# Mutating an antibody Fv against a bacterial globin

The target is a bacterial globin domain-containing protein, and the binder is an antibody Fv with a heavy chain (HC) and a light chain (LC).

Target sequence: MSLTTRQKQLVQQSFAKVEPIAEQAAEIFYTTLFEYDPSLKRLFKNSIKSQGQKLMATLKIAVNSLDDLDGLVPVLHKLAERHVGYGVKAQHFTFVGNALLYTLKKGLGSEWNQELREAWINVFRLVATVMKSHAFNTKH

Starting design: VH: QVQLVQSGAEVKKPGASVKVSCKAFGYTFTNHEMHWVRQAPGQGLEWVGWIYPKNGETRYAQKFQGRVTMTRDTSISTAYMELSRLRSDDTAVYYCARERQYLPSTLDSWGQGTMVTVSS VL: DIQMTQSPSSVSASVGDRVTIACQASQYIFSLLNWYQQRPGKAPQLLIYAASRLQSGVPSRFSGSGSGTDFTLTINSLQPEDFATYYCQQSDPLPATFGGGTKLEIK

Predicted structure:
């Protein structure tokens, strides 16, 4: 799957609007994620605030790297390795996707629309595919 | 225990309006969106719209825009759906259903349904 | 709007059978998919949310799987009380949309 120039711009512009409310966005995200799967709480050792800061920093790197996907791949591989170490499984990625869409909808309010939703779905699917193929297809 | 109790069956003529009520019990009414879903005899489920009782915000399916109004009275934990300019193809059972908190359109409790019959 | 295509429209099976019901979304929806059971003359009841999570009180013989656009509801040991119509429903974005239903008839 590929991202159009417009989709990259939409994601980058909308992320810039969520960034000032990153703490609130992270709280919404993890609350929603844990409603989908409460067992995921065990995988998070730090406070929601600390985890939210890490989430937003990582998302910023990914969003800023949409124009340089070759440079993004090593970052996503390292992120995937860390998440396997925490016990994250392939099935958890769709719950993350559910929670991400909910969070963006709540954070962007009236600026959230179908075109933006599709752009974010495509970005997340790209990220998740790279992470899953590295984390779960790497064998010894 | 969560319960949604709807008003009784209605028989209407084409061109009339109907207002169906849905009284909520056993939870904080203002914390959960209330959806309305209808089902024509022998047919599937069709979403009509929702209301957020805390602030009165509504969203309606396109085919009902201009004919449906959803309101609530938080003092008696009651949601309302009014459908105007009724036609025979509005004959259906109308359900209210509660959305689970944080899970969009996940309808975890349903009213018993209100039959609305529009006869020409 | 997202169209939900459900198949088959009806199925006949015996007590103890394994039954599967398919649902396809016209757009990618992650796990934003619910399943409802409706017994004749009754309101729908939530069975499964988030494609695979069992609602409280639902017997473990029910399971859901799939993600993206293709989803499946499975009943692993059909019981007489499972005679009902089953609906899938995409849960975001609005408007919420339902599959056409699958009527399960016990032989």
């Amino acid at each position: 799957m590929s991202l159009t120039t417009r989709q990259k711009q939409l994601v980058q512009q909308s992320f810039a609007k969520v960034e000032p409310i990153a703490e609130q966005a992270a709280e919404i995200f993890y609350t929603t994620l844990f409603e989908y799967d409460p067992s995921l709480k065990r995988l998070f050792k730090n406070s929601i605030k600390s985890q939210g800061q890490k989430l937003m920093a990582t998302l910023k790197i990914a969003v800023n790297s949409l124009d340089d996907l070759d440079g993004l791949v090593p970052v996503l591989h390292k992120l995937a390795e860390r998440h396997v170490g925490y016990g994250v499984k392939a099935q958890h990625f769709t719950f993350v996707g559910n929670a991400l869409l909910y969070t963006l909808k709540k954070g962007l309010g009236s600026e959230w629309n179908q075109e933006l939703r599709e752009a974010w779905i495509n970005v997340f699917r790209l990220v998740a595919t790279v992470m899953k193929s590295h984390a779960f297809n790497t064998k010894h | 225990q969560v319960q949604l109790v709807q008003s009784g069956a209605e028989v209407k003529k084409p061109g009339a309006s109907v207002k169906v009520s849905c009284k909520a019990f056993g939870y904080t009414f203002t914390n959960h969106e209330m959806h309305w879903v209808r089902q024509a005899p022998g047919q599937g489920l069709e979403w009509v719209g929702w209301i957020y009782p805390k602030n009165g915000e509504t969203r309606y399916a396109q085919k009902f825009q201009g004919r449906v109004t959803m309101t609530r009275d938080t003092s008696i934990s009651t949601a309302y759906m009014e459908l105007s300019r009724l036609r025979s193809d509005d004959t259906a059972v109308y359900y209210c259903a509660r959305e689970r908190q944080y899970l969009p359109s996940t309808l975890d409790s349903w009213g018993q349904g209100t039959m609305v019959t529009v006869s020409s | 709007d997202i169209q939900m295509t459900q198949s088959p429209s009806s199925v006949s099976a015996s007590v103890g059978d394994r039954v599967t019901i398919a649902c396809q979304a016209s757009q990618y929806i992650f796990s934003l998919l619910n399943w409802y059971q409706q017994r004749p003359g009754k309101a729908p009841q939530l069975l499964i949310y988030a494609a695979s999570r069992l609602q409280s009180g639902v017997p473990s013989r029910f399971s859901g799987s799939g993600s993206g656009t293709d989803f499946t509801l499975t009943i692993n040991s059909l019981q007489p009380e499972d005679f009902a119509t089953y609906y899938c429903q995409q849960s975001d974005p609005l408007p919420a949309t339902f599959g056409g239903g699958t009527k399960l008839e016990i032989k």

Nothing here is measured experimentally; all structures and binding effects are computational predictions. Numbering is sequential along each chain, and residues without an HC or LC label belong to the target.

The starting design sits on a largely helical surface. In CDR-L1, LC Phe30 lies against Thr94, Gly97, Leu101, Ile121, Phe124 and Arg125, while LC Ser31 hydrogen-bonds to Thr94 and Asn98. CDR-H3 and CDR-L2 meet around Tyr36. Salt bridges join HC Arg100 to Glu35, and LC Asp92 to Lys105 and Arg117. Each mutant is compared with the parent, the best design so far.

## Mutant 1

LC Y28N+F30R is predicted to diminish binding sharply. In the parent, LC Tyr28 rests on Arg125 and LC Phe30 covers the mostly nonpolar patch around Leu101 and Ile121. The mutant cannot be placed reliably. Losing both rings and bringing a charge to that patch is a plausible cause.

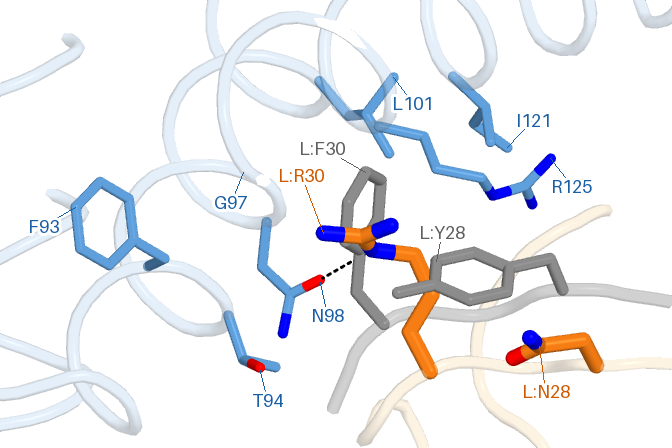
LC Y28N+F30R near Leu101, Ile121 and Arg125, with old side chains gray, new ones orange and target residues blue. Only one of the repeated predictions is pictured each time, with dashes for its possible hydrogen bonds; the text follows the consensus of the predictions, so the two can differ.

## Mutant 2

For LC S31G+L32I+P93E, the predicted effect is strongly negative. The parent uses LC Ser31 to bond with Thr94, LC Leu32 to touch Asn98, and LC Pro93 in CDR-L3 to lean on Arg117. No dependable pose emerges for the mutant. Adding glycine and removing proline may loosen both loops.

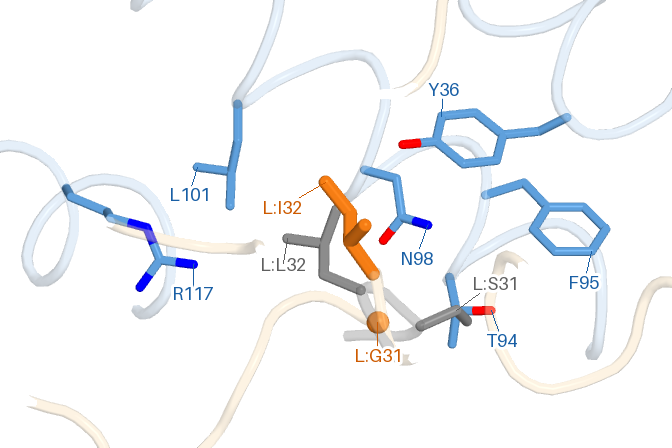
LC S31G+L32I laid onto the parent's pose, beside Thr94, Phe95 and Asn98.

## Mutant 3

HC L103Q + LC F30M outperforms the parent in silico. In CDR-H3, HC Gln103 keeps leucine's contact with Tyr36 but not with Glu35. LC Met30 reaches Gly97, Ile121 and Phe124, a smaller footprint than phenylalanine's, and LC Ser31 now touches Thr94 without a hydrogen bond. Glutamine may suit the polar surroundings of Glu35, but the contacts do not explain the gain. Both mutations carry forward.

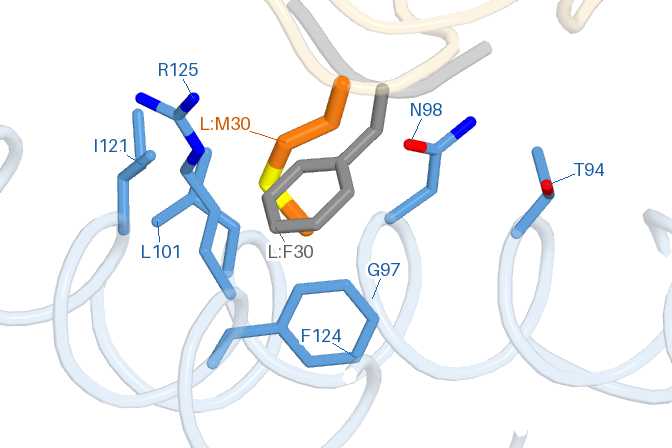
LC F30M with Gly97, Leu101, Ile121 and Phe124.

## Mutant 4

With LC M30F+P93E, predicted binding is much weaker, and the pose is too uncertain to read. Phenylalanine already fits the Ile121 patch in the starting design, so suspicion falls on replacing LC Pro93, which lies against Arg117.

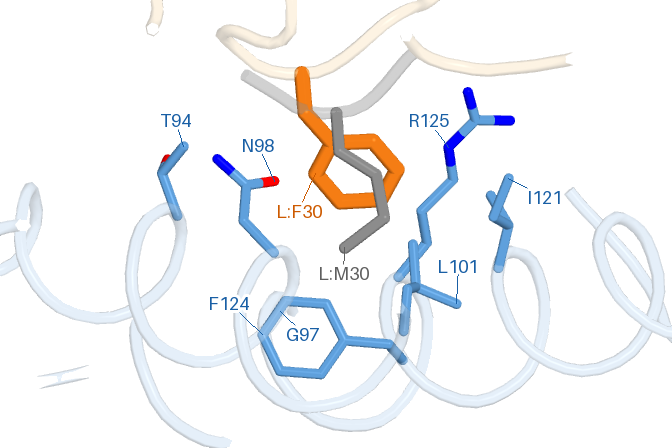
LC M30F among Leu101, Ile121 and Phe124.

## Mutant 5

LC I29E+P93E underperforms badly in silico. In the parent, LC Ile29 only grazes Arg117, while LC Pro93 sits against it. Glutamates might seem natural partners for that arginine, yet no reliable complex results. The original residues may matter for loop shape, or extra acids may be unfavorable beside LC Asp92.

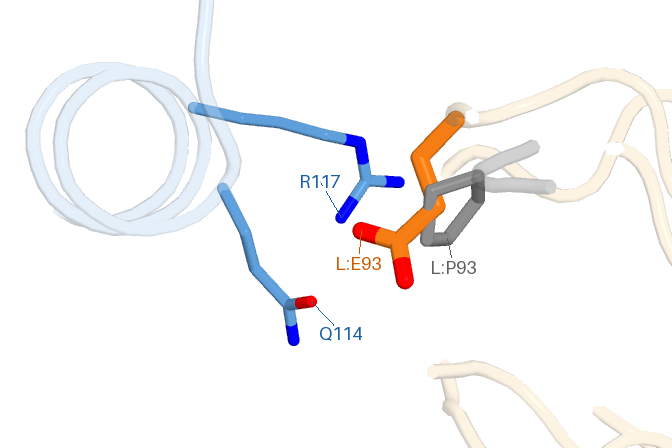
LC P93E beside Gln114 and Arg117.

## Mutant 6

The modelled interface deteriorates greatly with LC I29E+S31G. LC Glu29 finds no lasting partner, and LC Gly31 only brushes Thr94 and Asn98, where serine made firmer contact. The pose shifts: new backbone hydrogen bonds appear, but LC Ala50 leaves Tyr36 and Phe95. Since LC Pro93 is intact, these CDR-L1 changes appear harmful in their own right.

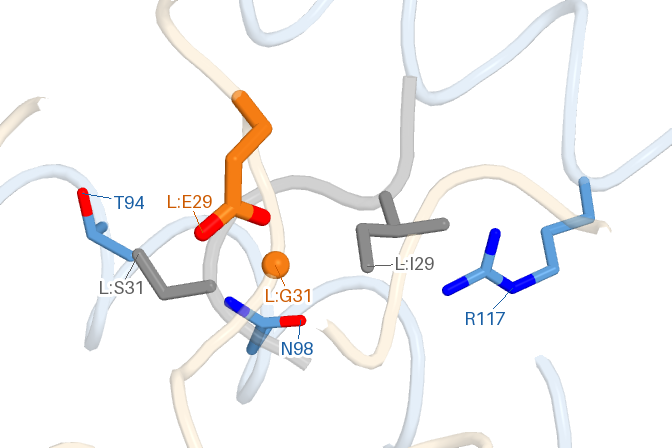
LC I29E+S31G with Thr94, Asn98 and Arg117.

## Mutant 7

HC Y52D + LC M30F+R53I is predicted to boost binding. LC Phe30 recovers Thr94, Leu101 and Arg125, consistent with a broad ring covering the patch more fully than methionine. In CDR-L2, LC Ile53 trades arginine's hydrogen bond to the Tyr36 backbone for packing against that residue, and keeps Phe95.

HC position 52, in CDR-H2, has no stable target contact before or after. Elsewhere, HC Glu33 gains a salt bridge to Lys106 and HC Gln103 a hydrogen bond to Glu35. Credit cannot be divided among the three mutations, and all enter the parent.

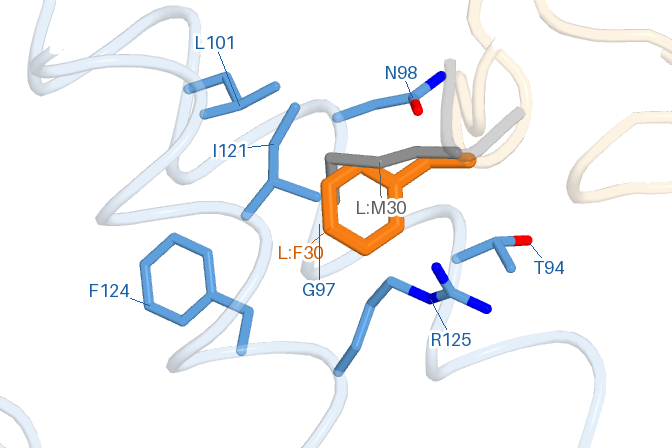
LC M30F with Thr94, Leu101, Ile121, Phe124 and Arg125.

## Mutant 8

The predicted effect of LC I53R+P93E is heavily negative. The mutations replace the isoleucine against Tyr36 and Phe95 and the proline against Arg117, leaving no trustworthy pose. Earlier parents accommodate LC Arg53, which makes LC P93E the likelier cause.

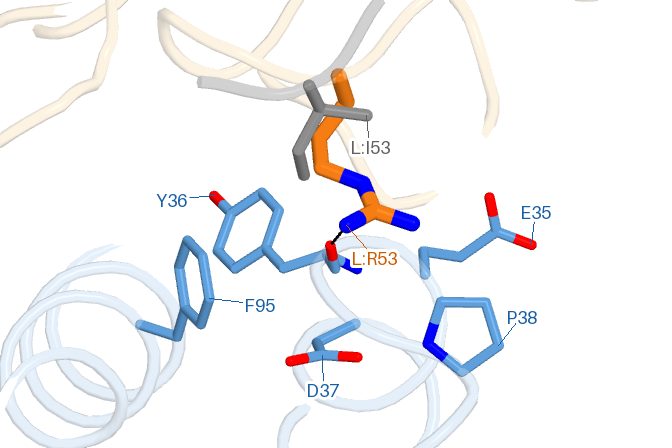
LC I53R near Tyr36, Asp37 and Phe95.

## Mutant 9

With HC R100K + LC L32F, the modelled interface improves. HC Lys100 preserves the salt bridge to Glu35. LC Phe32 keeps leucine's contact with Asn98 and also reaches Leu101, so the larger ring may extend the nonpolar cover provided by LC Phe30.

LC Tyr49 gains a hydrogen bond to Glu35, and LC Phe30 picks up Phe93 while releasing Arg125. Neither mutation is tested alone, and both are kept.

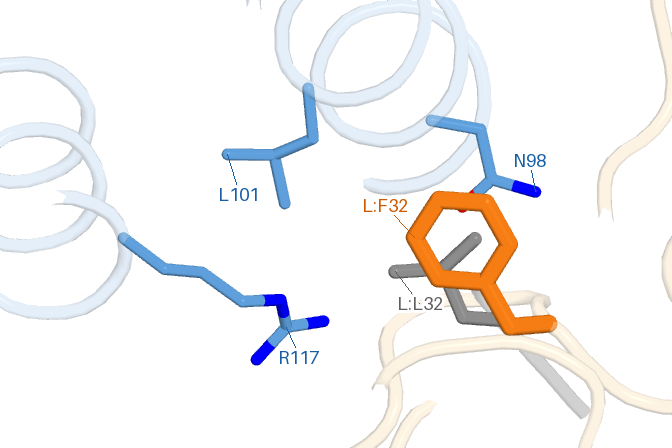
LC L32F beside Asn98, Leu101 and Arg117.

## Mutant 10

Predicted binding is far weaker for HC Q103L + LC S31G. HC Leu103 still touches Tyr36 but cannot make glutamine's hydrogen bonds to Glu35 and Tyr36. LC Gly31 retains the backbone bond to Asn98, yet loses the Thr94 hydrogen bond and Phe95 contact that serine makes in this parent. The salt bridge to Lys106 also disappears. These polar losses probably contribute together.

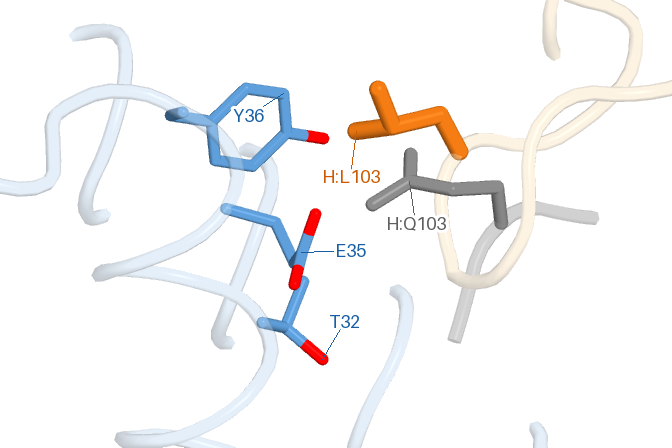
HC Q103L with Thr32, Glu35 and Tyr36.

## Mutant 11

HC K100Y+Y102T + LC D92I underperforms by a wide margin in silico, and its placement is unresolved. Neutral side chains cannot reproduce the salt bridges from HC Lys100 to Glu35 or from LC Asp92 to Lys105 and Arg117. Threonine also lacks the ring that HC Tyr102 lays against the target's Ile28, Thr31 and Tyr102. Any of these losses could matter.

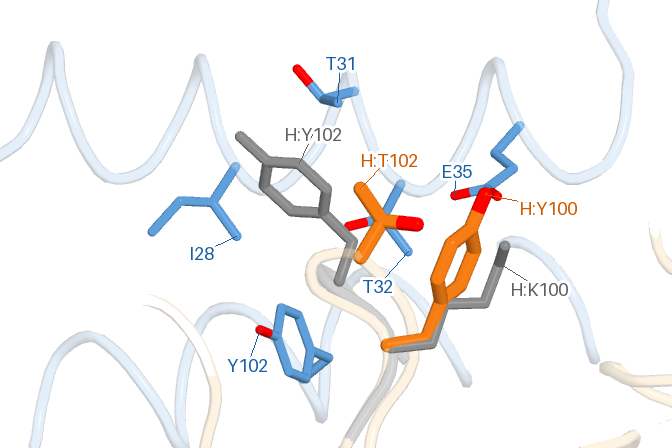
HC K100Y+Y102T laid onto the parent's pose, near target Ile28, Thr31, Glu35 and Tyr102.

## Mutant 12

HC K100P + LC S31N+F32Q is predicted to diminish binding severely. Without a credible pose, the explanation rests on the parent's contacts. Proline removes the charge facing Glu35, asparagine may crowd serine's place by Thr94, and glutamine puts a polar group where a ring meets Leu101.

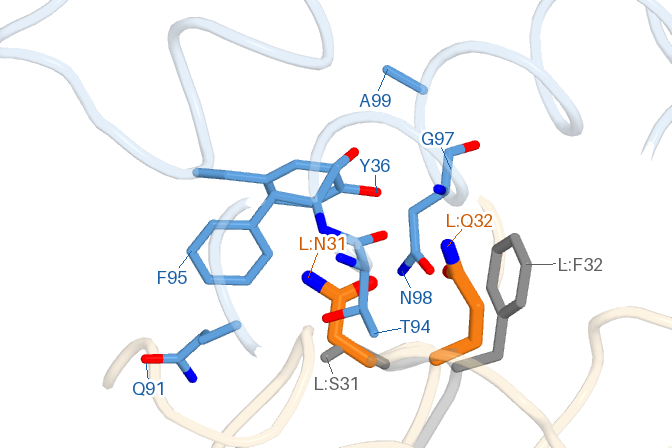
LC S31N+F32Q laid onto the parent's pose, beside Thr94, Phe95 and Asn98.

## Mutant 13

For HC P104E + LC F30L, the predicted effect is negative. HC Glu104, in CDR-H3, keeps proline's contact with target Tyr102 and adds salt bridges to Lys105 and Lys106, although HC Glu33 loses its own to Lys106. LC Leu30 holds Leu101 and Ile121 but gives up Phe93, Thr94, Gly97 and Phe124. The new charge pairs apparently fail to offset the reduced packing or the loss of proline's rigidity.

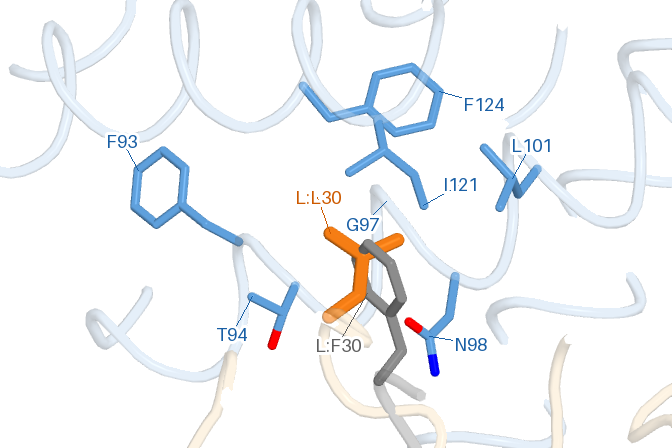
LC F30L among Phe93, Gly97, Leu101, Ile121 and Phe124.

## Mutant 14

Under LC Y28A+F30V, the modelled interface deteriorates sharply. LC Ala28 no longer reaches Arg125, and LC Val30 touches only Leu101 and Ile121. Neighboring LC Ser31 also loses its hold on Thr94 and Phe95. The smaller side chains seem unable to span the surface that the rings cover.

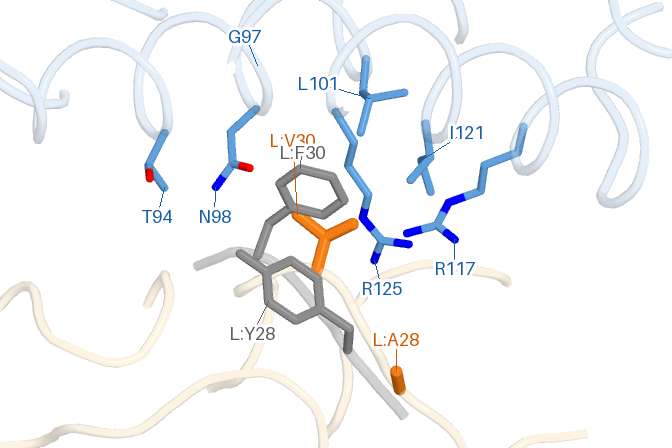
LC Y28A+F30V with Thr94, Leu101, Ile121 and Arg125.

## The resulting design

Mutant 9 is the overall best, with much stronger predicted binding than the start. It carries HC Y52D+R100K+L103Q and LC L32F+R53I, with LC Phe30 restored.

Final design: VH: QVQLVQSGAEVKKPGASVKVSCKAFGYTFTNHEMHWVRQAPGQGLEWVGWIDPKNGETRYAQKFQGRVTMTRDTSISTAYMELSRLRSDDTAVYYCAREKQYQPSTLDSWGQGTMVTVSS VL: DIQMTQSPSSVSASVGDRVTIACQASQYIFSFLNWYQQRPGKAPQLLIYAASILQSGVPSRFSGSGSGTDFTLTINSLQPEDFATYYCQQSDPLPATFGGGTKLEIK

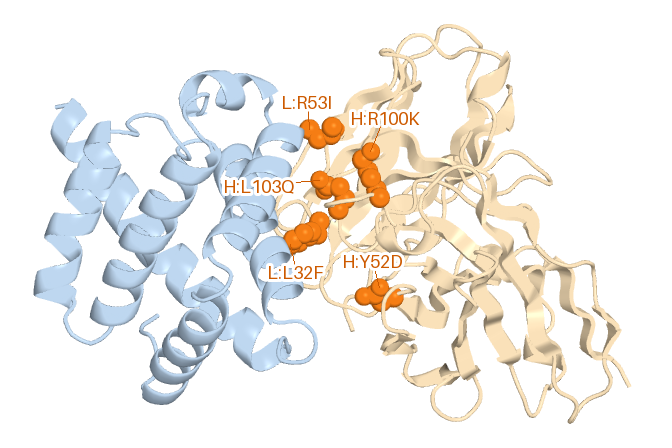
The whole final complex, with the target pale blue, the binder pale orange and side chains that differ from the start as orange spheres.

## What this target wants

The predictions favor an aromatic CDR-L1: LC Phe30 on the patch around Leu101, Ile121 and Phe124, LC Phe32 over Asn98 and Leu101, and LC Tyr28 against Arg125. Methionine appears workable at LC position 30, while leucine, valine and arginine occur only in mutants that underperform. HC Tyr102 and LC Ile53 supply further packing.

Around that core, the models favor matched polar partners: a positive charge at HC position 100 for Glu35, HC Gln103 for Glu35 and Tyr36, the small hydroxyl of LC Ser31 for Thr94, HC Glu33 for Lys106, and LC Asp92 for Lys105 and Arg117.

They disfavor glycine at LC position 31 and glutamate at LC positions 29 and 93, despite the nearby Arg117. Every mutant combines mutations, so these preferences are inferred, but they point toward preserving loop shape and broad packing before adding charge pairs.